The site on this target, a Crp/Fnr family transcriptional regulator from a Rhodocyclaceae bacterium, posed a mixed chemical problem: its helices presented a stretch of hydrophobic side chains bordered by glutamates and arginines. A binder had to cover the nonpolar surface while accommodating charges of both signs. All structures and effects on binding described here were estimates from computer modelling, and none was measured.

Target sequence: MLFFDFFRDDPDLVYLAVDQQLLERDDDNAFMYVLLDGHMALCHGDGHVESLGPGDFFGEEALLAPGPSLVAATAQSTCTLARISHERFLFLVRSSPGFAIDVLRVMSRRLRSRPIGAEHDARGGTR

Starting design, a 70-residue minibinder: MNKEFELTEEEVLKLKKEAIELAKEVGLPELVEIIEDAYEEYKENGDGKIAIRLLRIAKMILDAKRKRKN

In the starting model, binder helix 3 supplied most of the interface, running from I50 beside target L111 to R68 beside target R94. Binder helix 2 lay alongside it against target I101, L104, R105 and L111. Each trial mutated the working design, the best found up to that point, and was compared with it.

For the I61V+K65F variant in trial 1, predicted affinity rose. In binder helix 3, the smaller V61 kept target F89, V93 and A100 but no longer reached L104. F65 gave up the lysine's hydrogen bond to the target V93 backbone and rested against V93 and P97. An aromatic ring plausibly suited this nonpolar patch, although the two effects could not be separated. Both mutations entered the working design.

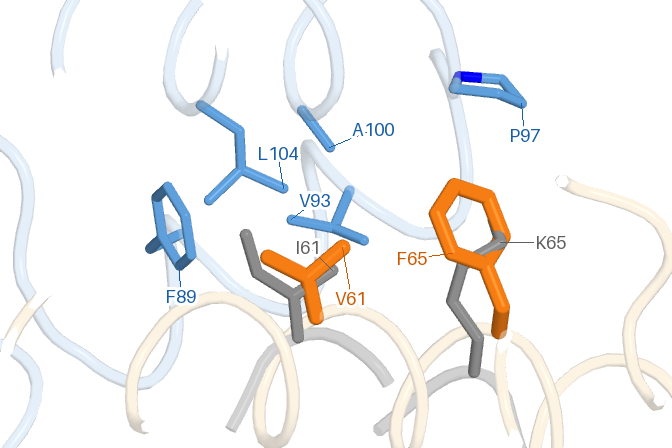
I61V+K65F near target F89, V93, P97, A100 and L104, with old side chains gray, new ones orange and target residues blue. Each close-up shows one of several predicted models, with close polar atoms joined by dashes; some don't hold up in repeat predictions, and the text doesn't count them.

Trial 2 modified the binder through R53N+L54Y, and its computed affinity fell sharply. Binder position 53 lost its positive charge and moved from target E61 to L64. Y54 retained the leucine's contacts with target M107 and S108 and added L104, including a backbone hydrogen bond. The added contacts did not explain the decline, which may have reflected crowding by the ring, the lost charge or both. The pair was discarded.

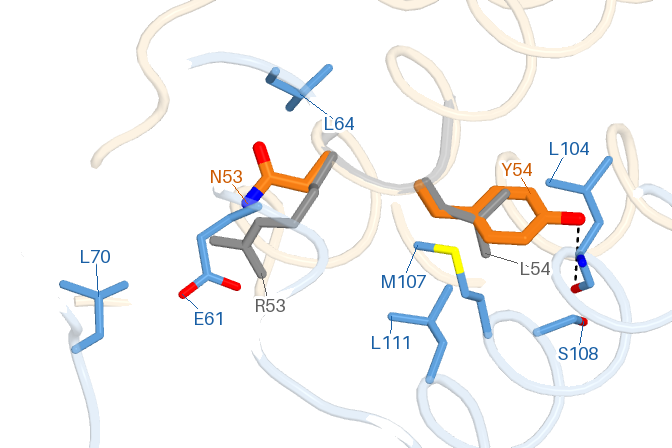
R53N+L54Y with target E61, L64, L104, M107 and S108.

Trial 3, R53L+L54F, gave a worse predicted binder and was also set aside. L53 touched target E61 and L64, while F54 met L104, M107 and S108. In binder helix 2, E30 and L31 lost target I101, and I34 lost L104. This pattern suggested that a ring at position 54 pried the neighboring helix away from the target.

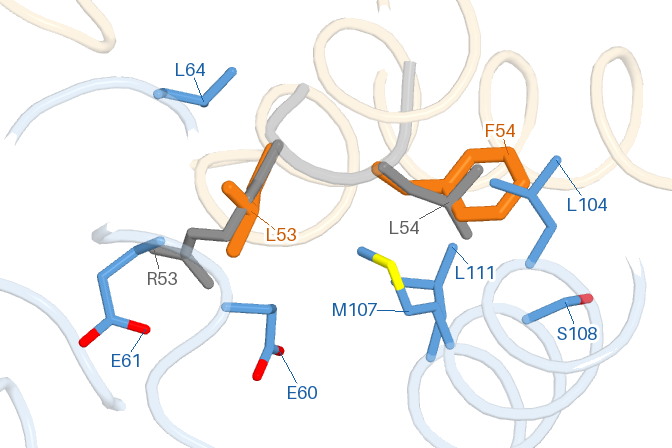
R53L+L54F with target E61, L64, L104, M107 and S108.

Carrying I50Y+A64T, the binder in trial 4 was expected to bind better than the working design. At the near end of binder helix 3, I50 had contacted only target L111, whereas Y50 also reached M107 and R110. Farther along, T64 settled against target V93 and R94, which the alanine had only grazed. Either side chain could have helped by filling unused space, and both were carried forward.

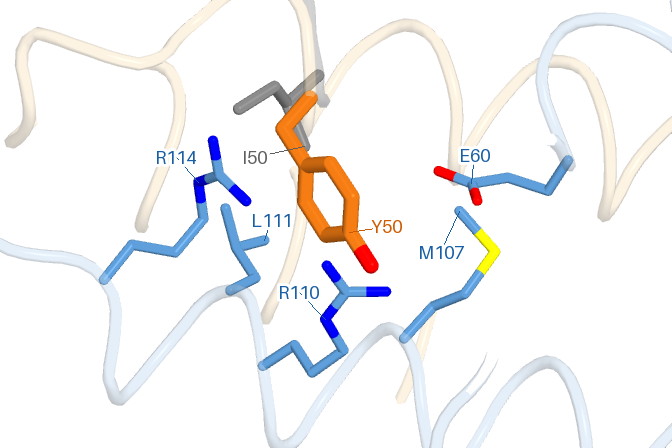
I50Y with target E60, M107, R110, L111 and R114.

In trial 5, the E41M+D47N variant was predicted to perform on par with the working design. M41, in binder helix 2, lay against target L111 as the glutamate had. In the following loop, N47 exchanged the aspartate's salt bridge with target R114 for contact with L111. The bridge therefore appeared dispensable, unless the methionine compensated for it. Neither mutation was kept.

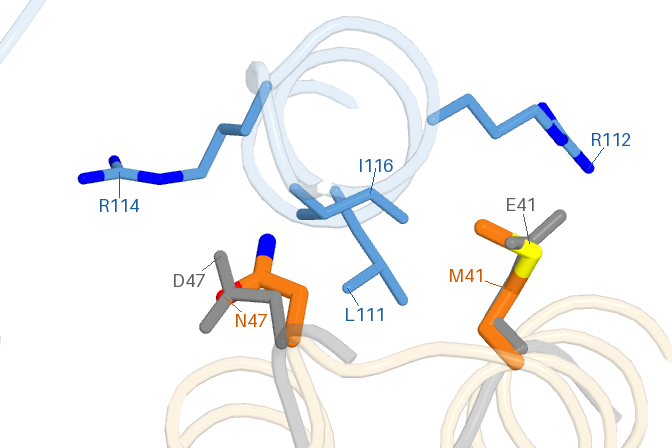
E41M+D47N with target L111, R112 and R114.

Given L31M+Y50W in trial 6, modelled binding dropped. M31, in binder helix 2, held target L104 but lost I101. W50 left the tyrosine's place against target M107, R110 and L111 and instead met H44 and R114. The larger indole may not have fitted where the phenol did, though the methionine could have contributed. The working design kept L31 and Y50.

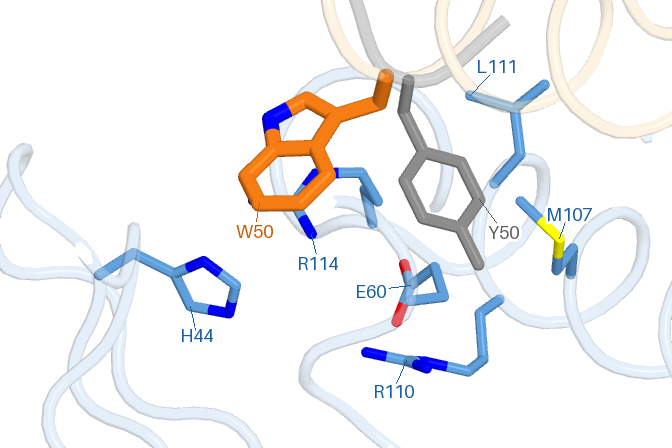
Y50W with target H44, M107, R110, L111 and R114.

For E41I+N45M in trial 7, predicted affinity stayed level. Binder I41 added target R112 to the existing L111 contact, and loop residue M45 only brushed target I116, as the asparagine had. Extra hydrophobicity at this edge seemed to bury too little surface to matter, and the pair was not adopted.

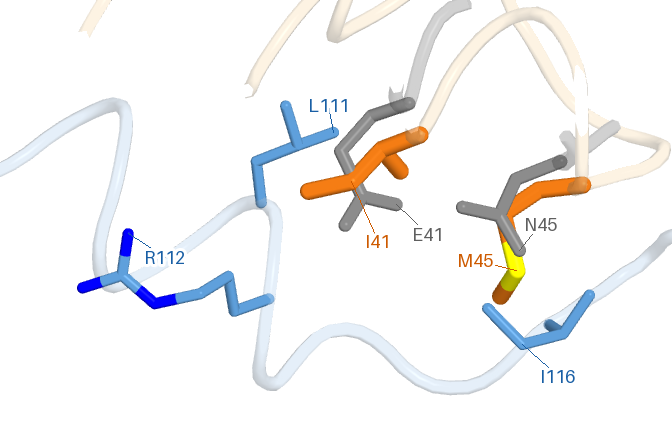
E41I+N45M with target L111, R112 and I116.

Trial 8 introduced L54Y+R68Y, and computed affinity fell steeply. Y54 again added target L104, while Y68 stayed beside target R94 without the arginine's backbone hydrogen bond. Binder L28 gained target I101, but L31 lost L104, I34 lost R105 and Y50 lost M107. Although never tested alone, a ring at position 54 had accompanied a decline with each partner mutation, which suggested limited room there. The variant was dropped.

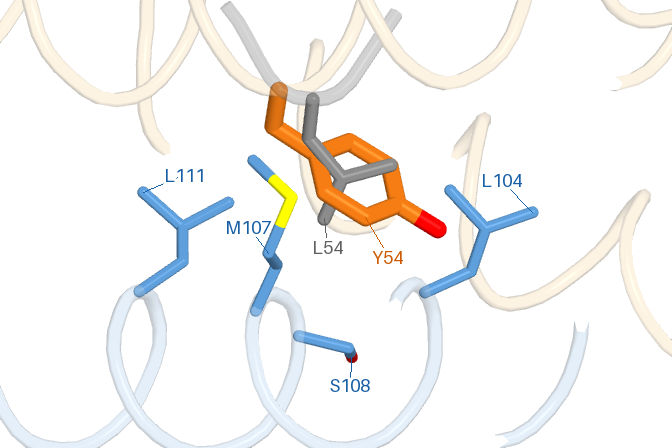
L54Y with target L104, M107, S108 and L111.

Trial 9, E41A+D47E, produced essentially no change in predicted binding. Even alanine at binder position 41 maintained contact with target L111. E47 kept the negative charge but lost the salt bridge to target R114 and found no stable partner. Neither position appeared to contribute much through its particular side chain, and the working design stood.

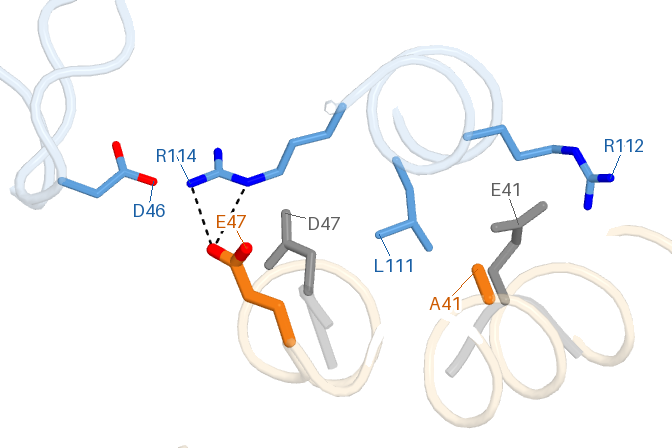
E41A+D47E with target L111, R112 and R114.

With R53Y+I57F, the binder in trial 10 was expected to bind far worse. In the working design, binder R53 formed salt bridges with target E60 and E61; Y53 lost these and lay against E61 and L64. F57 extended beyond the isoleucine's contacts to target L63, F89 and V103, and binder Y50 gained a hydrogen bond to target E60. Lost charge pairing or excess bulk mid-helix probably outweighed these additions. Both mutations were rejected.

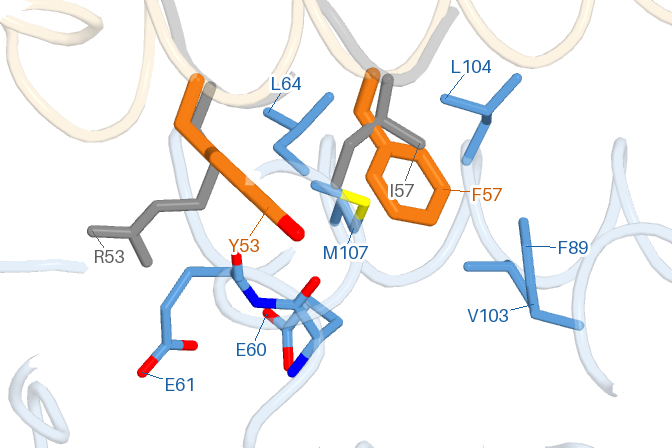
R53Y+I57F with target E60, E61, L64, F89, V103 and M107.

In trial 11, the I57V+R68M variant was predicted to outperform the working design. V57 left target E60, kept L64 and M107, and gained L63 and L104. M68 remained against target R94, losing the backbone hydrogen bond but removing a positive charge beside that arginine. Binder Y50 now hydrogen-bonded to target E60, R53 lost its salt bridge to that residue, and L28 reached target I101. Closer seating around the smaller valine and reduced repulsion were both plausible causes. The pair was carried forward.

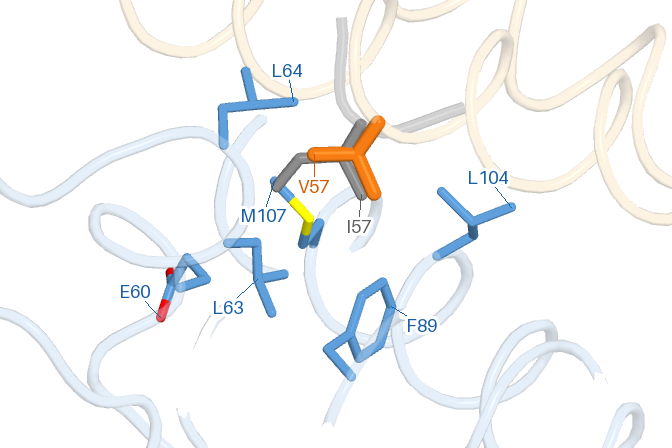
I57V with target E60, L63, L64, L104 and M107.

Given G46Y+D47R in trial 12, modelled binding dropped. Neither of these binder loop residues had a persistent target contact in the working design. Y46 gained none, and R47 placed its charge near target R114. Binder V57 traded target L63 for F89, while Y50 lost L70 and R53 lost M107. Repulsion or the loss of a flexible glycine could have been responsible, and the original loop was retained.

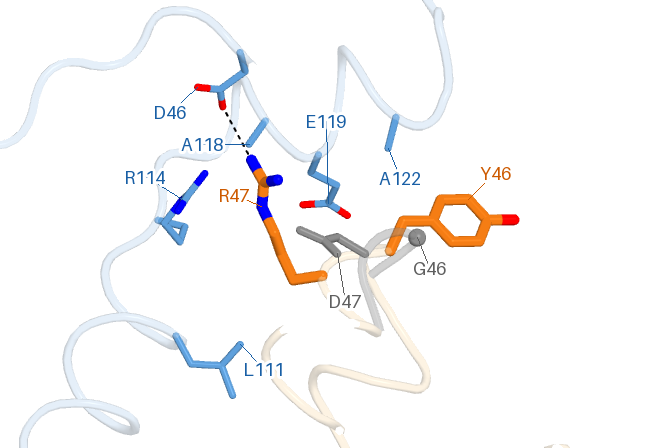
G46Y+D47R with target D46, L111 and R114.

For V57W+F65L in trial 13, predicted affinity fell by a large margin. W57 lost target L63 but reached F89 and V103 and hydrogen-bonded to the E60 backbone, while binder Y50 lost its hold on that glutamate. L65 kept target V93 and P97 but missed I101, which the phenylalanine had come to touch. As in trial 10, a ring at position 57 gained contacts yet probably overfilled the space. Neither mutation was kept.

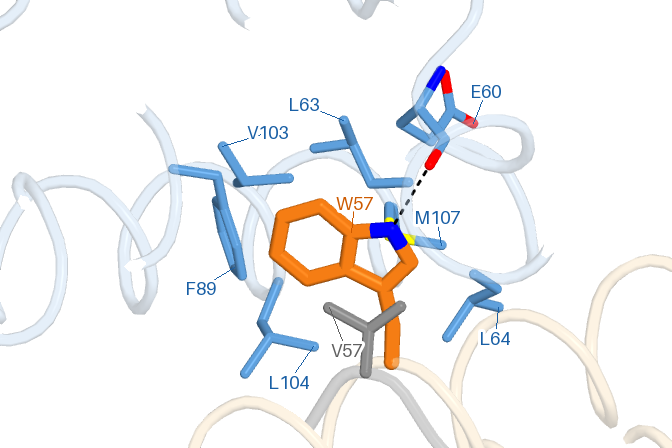
V57W with target E60, L63, L64, F89, V103 and M107.

Trial 14 altered the binder through L28E+K67E, and its computed affinity held steady. Loop residue E28 only skimmed target I101, against which the leucine had rested. In binder helix 3, E67 formed a salt bridge with target R94, where the lysine had made no lasting contact. The changes may have cancelled, or both may have been minor. The working design was unchanged.

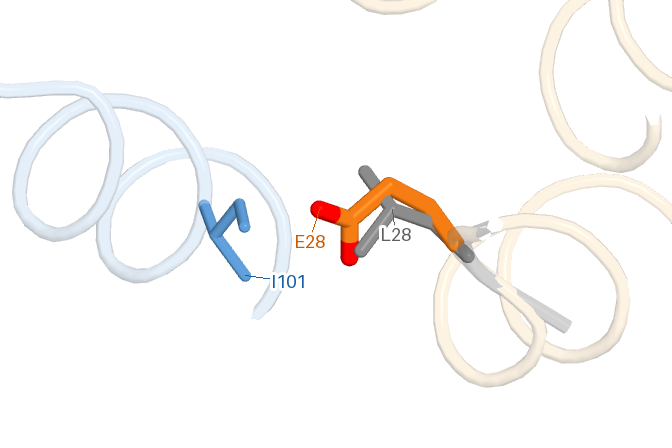
L28E with target I101.

Trial 15, E44D+A51V, gave a much worse predicted binder. D44, in binder helix 2, lost only a marginal contact with target I116, and V51 touched target L111 as the alanine had. Surrounding contacts shifted: binder I34 moved from target S108 to L104, and L28 lost I101. The direct contacts did not account for so large a decline. A branched residue may have crowded position 51, or aspartate may have weakened helix 2. The pair was discarded.

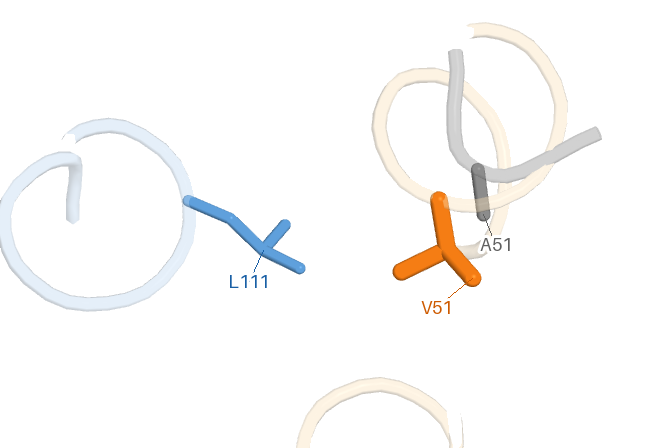
A51V with target L111.

Carrying D47R+R53L, the binder in trial 16 was expected to bind like the working design, and it was not adopted. R47 only grazed target P115. L53 kept the arginine's contacts with target E61 and M107 and added E60 and L64. The charge at binder position 53 thus seemed unnecessary in this background. By inference, the declines in trials 3 and 12 owed more to L54F and G46Y, respectively.

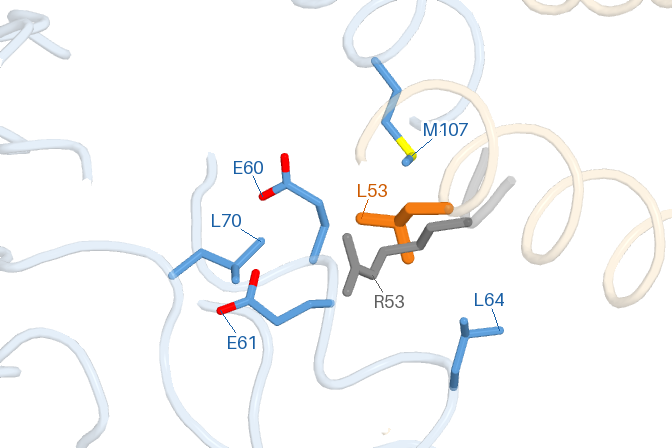
R53L with target E60, E61, L64, L70 and M107.

In trial 17, the V61M+F65M variant performed on par with the working design in the prediction. M61 added target V103 to the valine's contacts with F89, V93, A100 and L104. M65 kept target V93 and P97 and exchanged I101 for A100, while binder Y50 lost its hydrogen bond to target E60. This patch apparently accepted flexible nonpolar side chains without benefiting from them, so V61 and F65 remained.

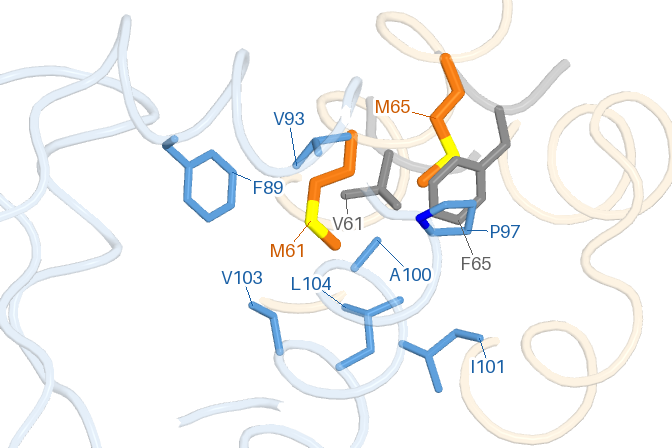
V61M+F65M with target F89, V93, P97, A100, I101 and V103.

Given E44V+N45L in trial 18, modelled binding dropped. Both original residues, where binder helix 2 met the loop, had lightly touched target I116. V44 made no sustained contact, and L45 only brushed target L111. Such marginal contacts did not explain the outcome, though exposed hydrophobic groups or a disturbed helix end might have. The mutations were not retained.

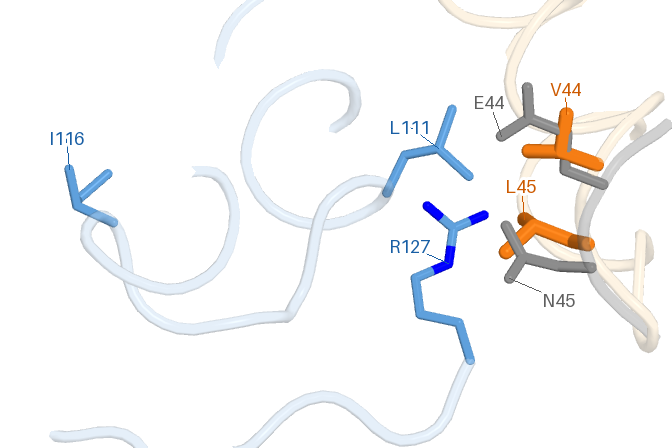
E44V+N45L with target L111 and I116.

For V57L+A58L in trial 19, predicted affinity fell. L57 kept the valine's contacts and added target F89, while L58 met only target L104, as the alanine had. Binder R53 lost target M107. Enlarging adjacent residues at the center of the interface probably held helix 3 off the target, and the pair was rejected.

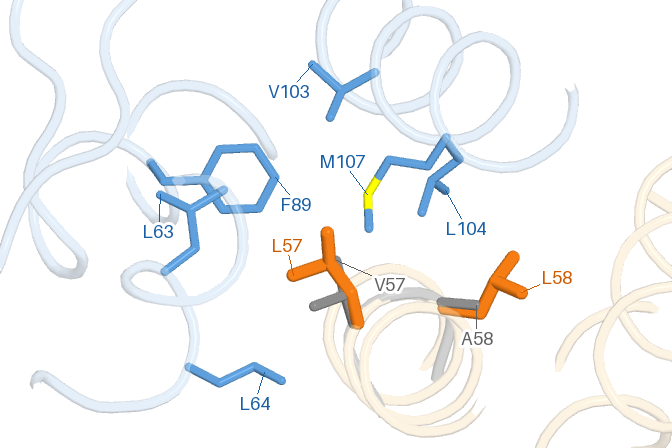
V57L+A58L with target L63, L64, F89, L104 and M107.

The best design overall was the one established in trial 11, carrying I50Y+I57V+I61V+A64T+K65F+R68M. It was predicted to bind far better than the starting design, and its interface was modelled with confidence.

Final design: MNKEFELTEEEVLKLKKEAIELAKEVGLPELVEIIEDAYEEYKENGDGKYAIRLLRVAKMVLDTFRKMKN

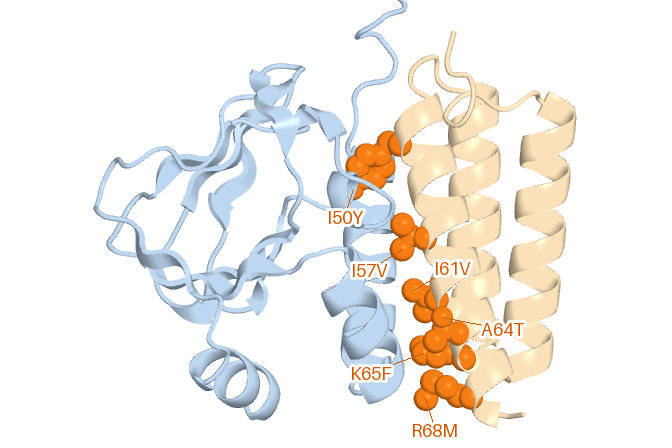
The whole final complex, with the target pale blue, the binder pale orange and side chains that differ from the start as orange spheres.

The predictions favored a largely nonpolar face on binder helix 3, compact in the middle and larger toward the ends, although every preference was inferred from paired mutations. The center was best served by A51 against target L111, L54 against M107 and S108, V57 against L63, L64, L104 and M107, and A58 against L104. Binder M60 covered target L64, F89 and L90, while L31 and I34 in helix 2 flanked target L104, R105 and S108.

At one end, the models favored tyrosine at binder position 50, with its ring against target M107, R110 and L111 and a hydrogen bond to E60. At the other, they favored nonpolar residues at binder positions 61 and 65 over the target patch around F89, V93 and P97, with valine and phenylalanine matched by a pair of methionines, and uncharged T64 and M68 beside target R94. Binder positions 41 and 47 tolerated varied side chains, and peripheral salt bridges brought no clear predicted benefit. The predictions argued against aromatic rings at binder positions 54 and 57, tryptophan at 50, enlargement of A51 or A58, and replacement of E44 or G46.